# Mutating a minibinder against a tRNA methyltransferase

The target is a DPANN-group tRNA(Phe) 7-((3-amino-3-carboxypropyl)-4-demethylwyosine(37)-N(4))-methyltransferase, or possibly one domain of it: MKKDKSPQGFIDEDIKHLLDLINSAGGYETTSSCSGRITLLNRQGKKETEWLFKSHYAVKASEVWDALQKTEGKVWFMQEPVIIHVRCDSIEKAETLLEIARAVGMKHSGIVTLGNEPVLEIRGSERVETIVEKSAVSREYVEMLVAEANEKLLRTKEKVKKLEDAVKSMEKA

The starting binder has 79 residues: MARLLRAAAEELLRRGEEARERGAPEEAAEEAYDFVEENYPEYLDDAFFRGLYLDSGDDPDYALQFVRYVYYLIVLRAR

Here is the predicted structure of the unmutated complex.
């Protein structure tokens, strides 16, 4: 089994099992992963950003509202897609996993680089991104926004689980 | 120009991976951010990109991941 080369200690537990399955299937090595999350990010200058809130799990609107109240100005509210990069031993290996990823609903997936060890990007389609400011949004608006983000995060985790099952089937072939 | 940008991105990736082996990829993450700022400044308004950069300061593995993300981004755009 090839060892996972994604960041140590910061791999989201929700996708760790999937990464292990891909890495054990022969001919694949995961090189980066983002498991999806809900974030509130302060928007400043060209490099002056900071996390106001981030969670890999569904959140309460009150948590997001409270975090928003502690800042001034515009912030990004985001529900992030899952993204996994996989170095493959051949184009045939990359195409096989790509077809599986797309079949379970990760339809923004694609082969990013070609050559001797092509890289496949597995990418979910669920995302939310908008600008919010505490004086411009109501508590009710934040409640609706969080509910939508939570639903999309849930759908993302469901697709990760389907991909796990499909990769298990690939291992038995 | 696209060929030169792709070659520069490949060099960034190579240096980032070597720096990670030495335990110090943070300079490579800074270079990758600066490369994007200079050549693809529209991505500075992309919240996902900014979040990955912010994560890169927390852990050497996230720094390398950010360098890899920039490389993949440039390869797709520079074709």
């Amino acid at each position: 089994m090839k060892k996972d080369k994604s960041p140590q200690g910061f791999i989201d537990e929700d996708i760790k099992h999937l990464l292990d399955l891909i890495n054990s299937a022969g001919g694949y090595e995961t090189t980066s992963s983002c498991s999806g999350r809900i974030t509130l990010l302060n928007r400043q200058g060209k490099k002056e950003t900071e996390w106001l809130f981030k969670s890999h799990y569904a959140v309460k609107a009150s948590e997001v509202w409270d975090a928003l109240q502690k800042t001034e100005g515009k912030v990004w509210f985001m529900q992030e897609p899952v993204i996994i990069h996989v170095r493959c031993d051949s184009i045939e290996k990359a195409e096989t996993l790509l077809e599986i990823a797309r079949a379970v609903g990760m339809k923004h997936s694609g082969i990013v680089t070609l050559g001797n060890e092509p890289v496949l990007e597995i990418r979910g389609s669920e995302r939310v991104e908008t600008i919010v400011e505490k004086s411009a949004v109501s508590r009710e608006y934040v409640e609706m926004l969080v509910a939508e983000a939570n639903e999309k995060l849930l759908r993302t985790k469901e697709k990760v689980k389907k991909l796990e099952d499909a990769v298990k089937s690939m291992e038995k072939a | 120009m696209a060929r030169l940008l792709r070659a520069a991105a490949e060099e960034l990736l190579r240096r980032g991976e070597e720096a990670r082996e030495r335990g110090a990829p943070e300079e490579a993450a800074e270079e990758a951010y600066d490369f994007v700022e200079e050549n693809y400044p529209e991505y500075l308004d992309d919240a996902f990109f900014r979040g990955l950069y912010l994560d890169s300061g927390d852990d050497p593995d996230y720094a390398l991941q950010f360098v890899r993300y920039v490389y993949y981004l440039i390869v797709l755009r520079a074709r």

The site consists mostly of target strands and neighboring loops, which the binder meets chiefly through helices 4 and 5. All structures and changes in binding here come from computation, not experiment.

## E30K and L54E

What happens when binder helix 2 has a charge reversed and helix 4 gains one? The predicted loss is large, and no reliable pose emerges. Glu30 paired with the target's Lys47, which lysine should repel, while Leu54 lay against target Thr49, Glu50 and Trp51. Either mutation could be responsible.

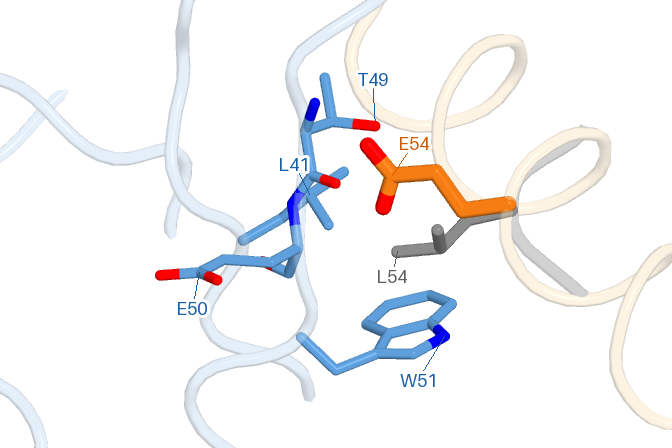
L54E, laid onto the earlier pose near target Thr49, Glu50 and Trp51, with the old side chain gray, the new orange and the target blue. Only one of the repeated predictions is pictured each time, with dashes for its possible hydrogen bonds; the text goes by what most predictions agree on, which may be fewer bonds.

## R50Q and D61L

Does removing a charge from both helices 4 and 5 matter? The design ranks about the same. Arg50 hydrogen-bonded to the target's backbone at residues 44–46, whereas Gln50 bonds to target Thr49, so arginine seems replaceable. Neither residue at 61 makes steady contact.

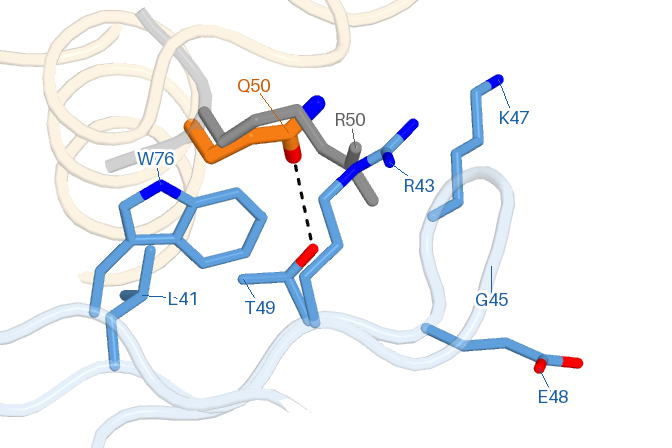
R50Q near target Gly45, Thr49 and Trp76.

## G51M

And a long side chain replacing glycine in helix 4? Predicted affinity hardly changes. Met51 rests against target Arg37, Trp51 and Glu80, where glycine made scant contact. However, the binder shifts and its Ala47 leaves target Trp76 and Met78, perhaps cancelling any benefit.

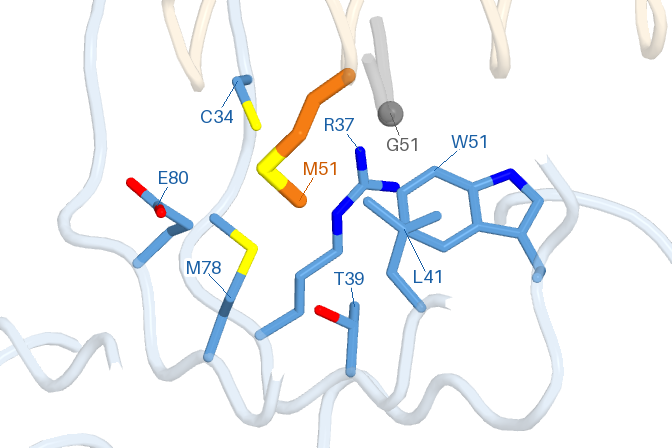
G51M near target Arg37, Trp51 and Glu80.

## E31A and Q65Y

How about alanine in helix 2 with tyrosine in helix 5? This design ranks worse, and its placement is uncertain. Glu31 had no steady partner, but Gln65 touched target Ser32 and bonded to the backbone of Ser33. A bulky ring may not fit there, though neither mutation is tested alone.

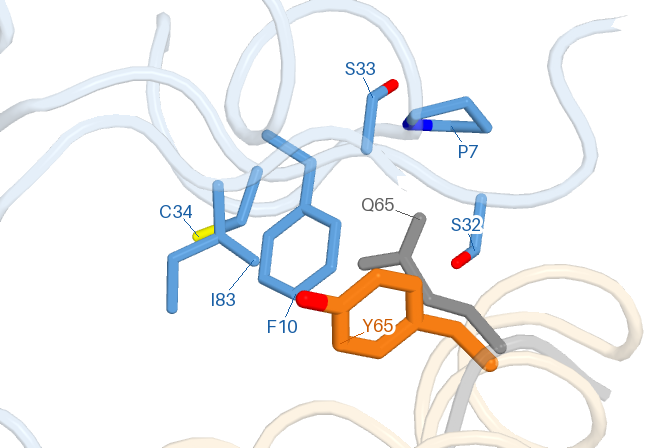
Q65Y near target Ser32, Ser33 and Cys34.

## D59M and L76Y

What do larger side chains in a loop and helix 5 do? They are expected to reduce affinity, and the pose becomes unreliable. Asp59 had no lasting contact and Leu76 only grazed target Val112, so the contacts leave this unexplained.

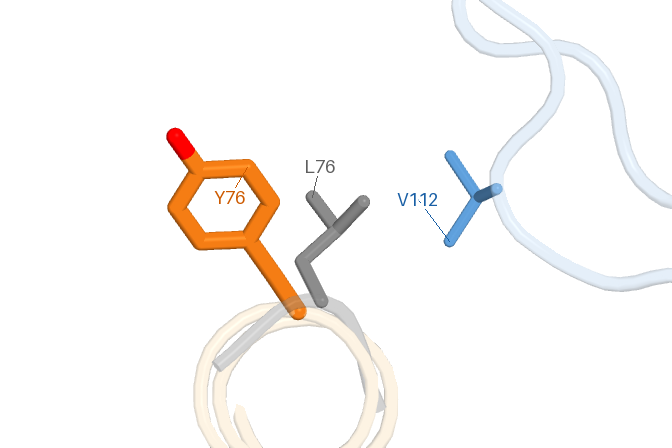
L76Y, laid onto the earlier pose beside target Val112.

## Y33L and Y62N

What if helices 2 and 5 each lose a tyrosine? The ranking holds steady. Hydrogen bonds to the target's backbone at Lys46 and Phe10 vanish, but Leu33 still touches target Lys47, and Asn62 target Phe10. Those bonds appear dispensable.

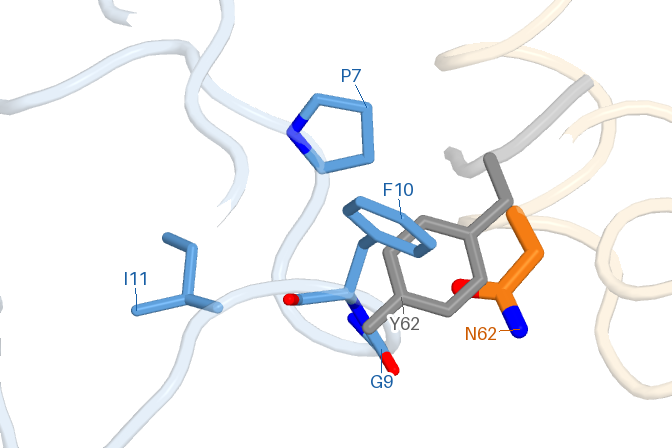
Y62N near target Gly9, Phe10 and Ile11.

## A47S

Can a single added hydroxyl in helix 4 make a difference? The binder is predicted to bind more weakly, with no dependable pose. Ala47 sat against the target's Trp76 and Met78. Serine may suit that greasy patch less well without finding a compensating partner.

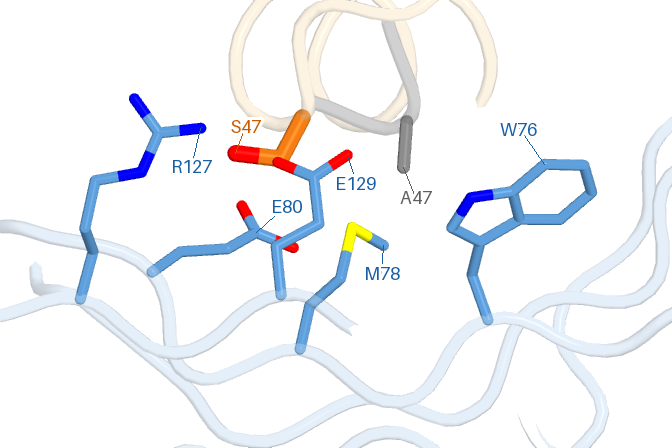
A47S near target Trp76, Met78 and Arg127.

## D61S and R68N

How does helix 5 take two neutral polar replacements? It ranks far worse, and the binder cannot be placed reliably. Arg68 lay along target Thr31 and bonded to its backbone, a reach asparagine probably lacks. Position 61 had no steady contact, making R68N the likelier, but unproven, cause.

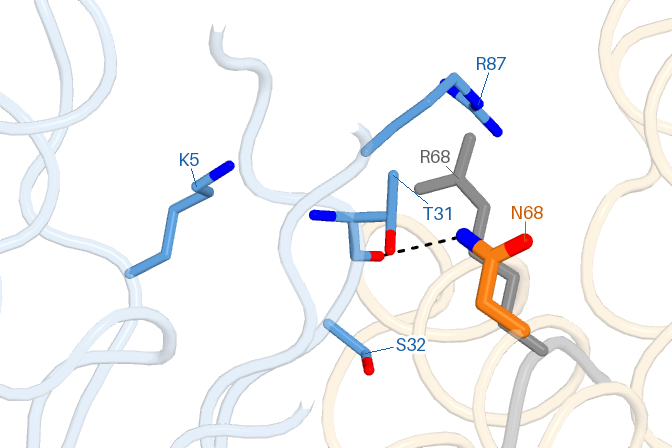
R68N near target Thr31, Ser32 and Arg87.

## L73S

What follows from trading leucine for serine in helix 5? The result is a predicted gain. Leu73 had no steady partner, whereas Ser73 hydrogen-bonds to target His85 and Glu121, suggesting that a small hydroxyl suits this polar spot. Binder salt bridges to target Lys46 and Lys47 lapse, yet this design becomes the current lead.

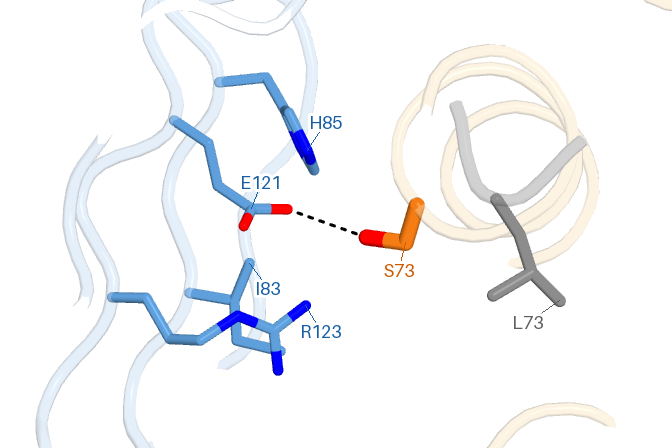
L73S near target His85 and Glu121.

## D46E and L52F

What if a loop acid lengthens and a helix 4 leucine turns aromatic? Affinity is expected to fall sharply, with no trustworthy pose. Asp46 sat between target Arg127 and the like-charged Glu129, and Leu52 touched target Cys34. Either larger side chain might crowd its neighbors.

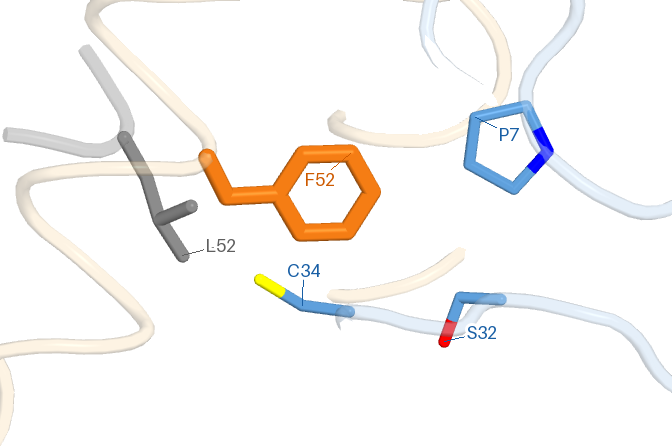
L52F near target Pro7, Ser32 and Cys34.

## S73D

How does aspartate compare with the new serine? It ranks worse. Asp73 forms a salt bridge with target Arg123, but loses both of serine's hydrogen bonds and sits near negatively charged target Glu121. Those costs probably outweigh the bridge, and Ser73 stays.

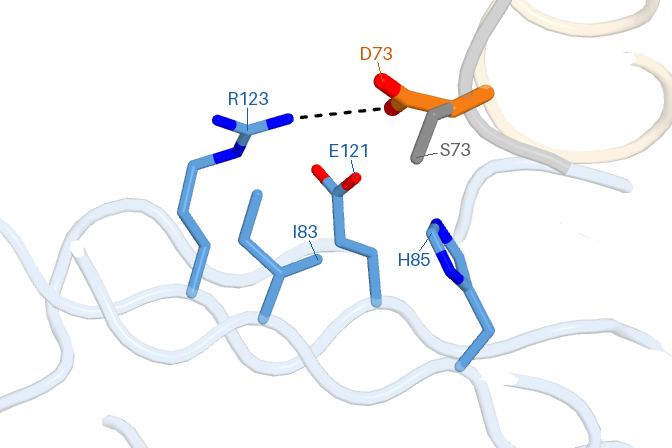
S73D near target His85, Glu121 and Arg123.

## A47D and R50L

What about adding an acid to helix 4 while removing a base? The pair is expected to enhance affinity. The binder shifts, and Asp47 forms salt bridges with target Arg43 and Arg127, although Glu129 is close. Leu50 gives up arginine's contacts with target Gly45, Thr49 and Trp76.

Unlike serine, aspartate offers a charge to those arginines, which may help, but the credit cannot be divided. Both mutations join the current lead.

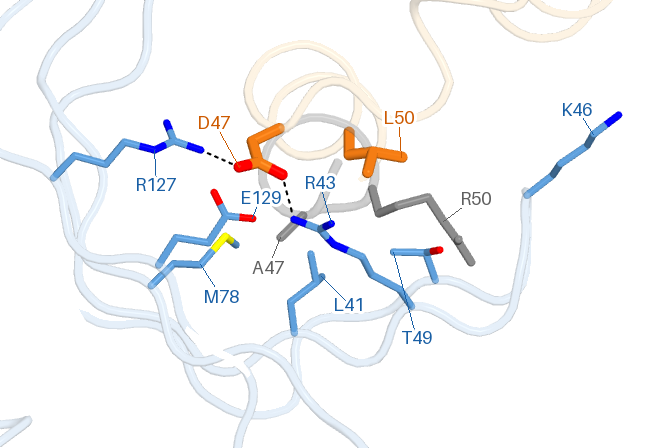
A47D and R50L near target Arg43, Thr49 and Arg127.

## F48Y

What does a hydroxyl on this helix 4 ring do? The design is predicted to bind more tightly. Tyr48 keeps phenylalanine's packing against target Ser33, Cys34, Ile83 and His85, and adds hydrogen bonds to the Ser32 side chain and the backbone of Ser32 and Ser33. Adding bonds without sacrificing packing likely explains the gain, and F48Y is kept.

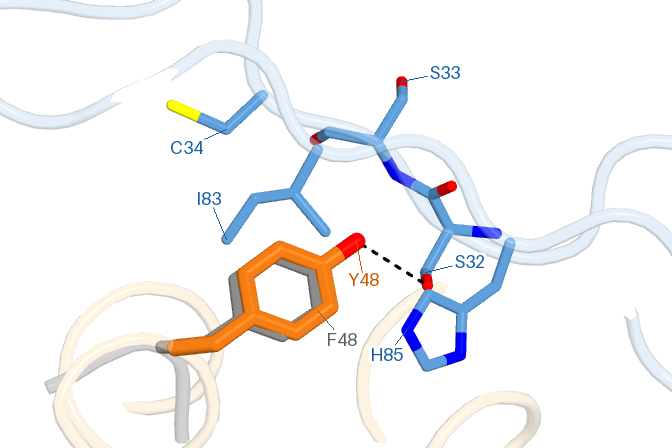
F48Y near target Ser32, Ser33, Ile83 and His85.

## Y62F and Y72F

And the reverse exchange, twice in helix 5? There is no appreciable predicted change. Phe62 loses the bond to target Phe10 and Phe72 the bond to target Arg87, but both retain their packing. These hydroxyls seem to contribute little.

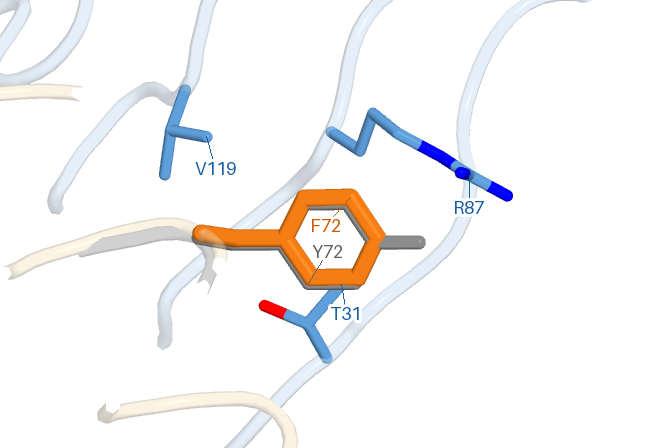
Y72F near target Thr31, Arg87 and Val119.

## Y62V and A78H

How do valine and histidine fare in helix 5? The design ranks better and becomes the current lead. Val62 gives up tyrosine's contacts with target Phe10, and position 78 has no steady contact before or after. The contacts do not explain the gain or show which mutation supplies it.

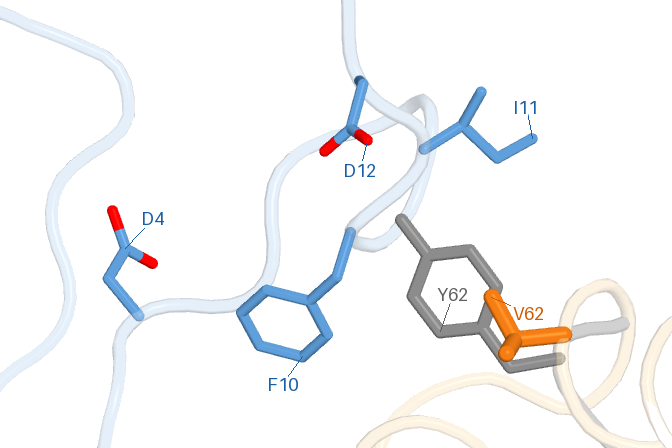
Y62V near target Phe10 and Ile11.

## D55Q

Can an amide stand in for an acid in helix 4? A large predicted loss follows, and the pose is no longer reliable. Asp55 formed salt bridges with target Arg37 and Lys54 and a hydrogen bond with Trp51. Glutamine is longer and neutral, so it probably cannot hold that cluster.

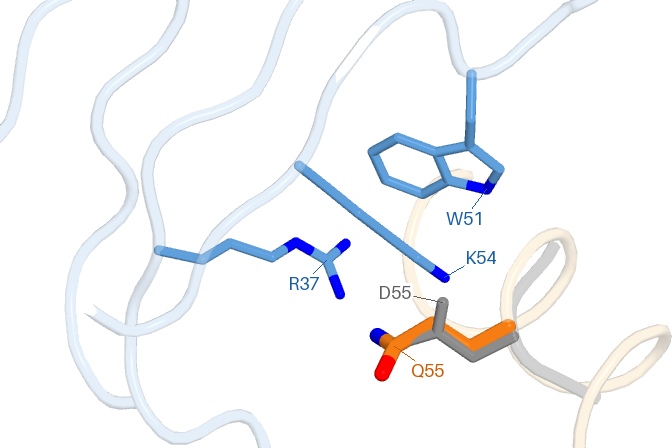
D55Q near target Arg37, Trp51 and Lys54.

## The resulting binder

The best design carries A47D, F48Y, R50L, Y62V, L73S and A78H. It ranks far better than the start, and its interface is predicted with confidence: MARLLRAAAEELLRRGEEARERGAPEEAAEEAYDFVEENYPEYLDDDYFLGLYLDSGDDPDVALQFVRYVYYSIVLRHR

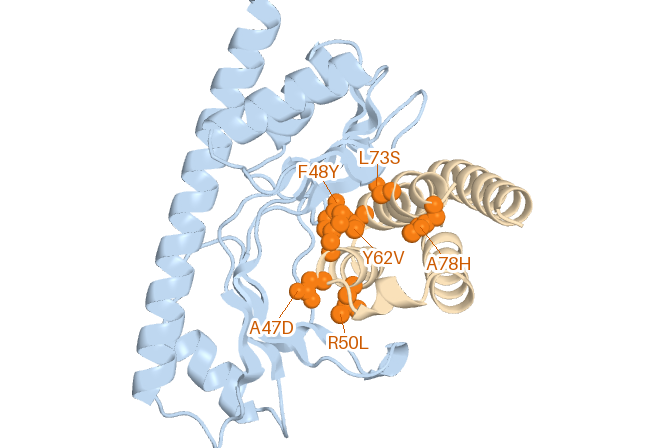
The whole final complex, with the target pale blue, the binder pale orange and side chains that differ from the start as orange spheres.

## What this target wants

On binder helix 4, the predictions favor aspartate at 55, facing target Arg37 and Lys54, and tyrosine at 48, packing on target Ile83 and His85 while bonding to Ser32 and Ser33. They also favor Asp47, facing target Arg43 and Arg127, at least together with Leu50.

On helix 5, they favor a small, neutral hydroxyl at 73, beside target His85. The ring at 72 lies on target Thr31 and Arg87 and seems not to need its hydroxyl, while position 62 needs no ring. Binder Leu54, Gln65 and Arg68 are sensible to keep, though each was changed only in a pair.

The predictions argue against neutralizing binder Asp55, putting serine at 47, or placing an acid at 73 near target Glu121. Extra contacts alone do not ensure a predicted gain, as Met51 shows. The clearest cases for an added bond are those where a hydroxyl finds partners without giving up steady packing of its own.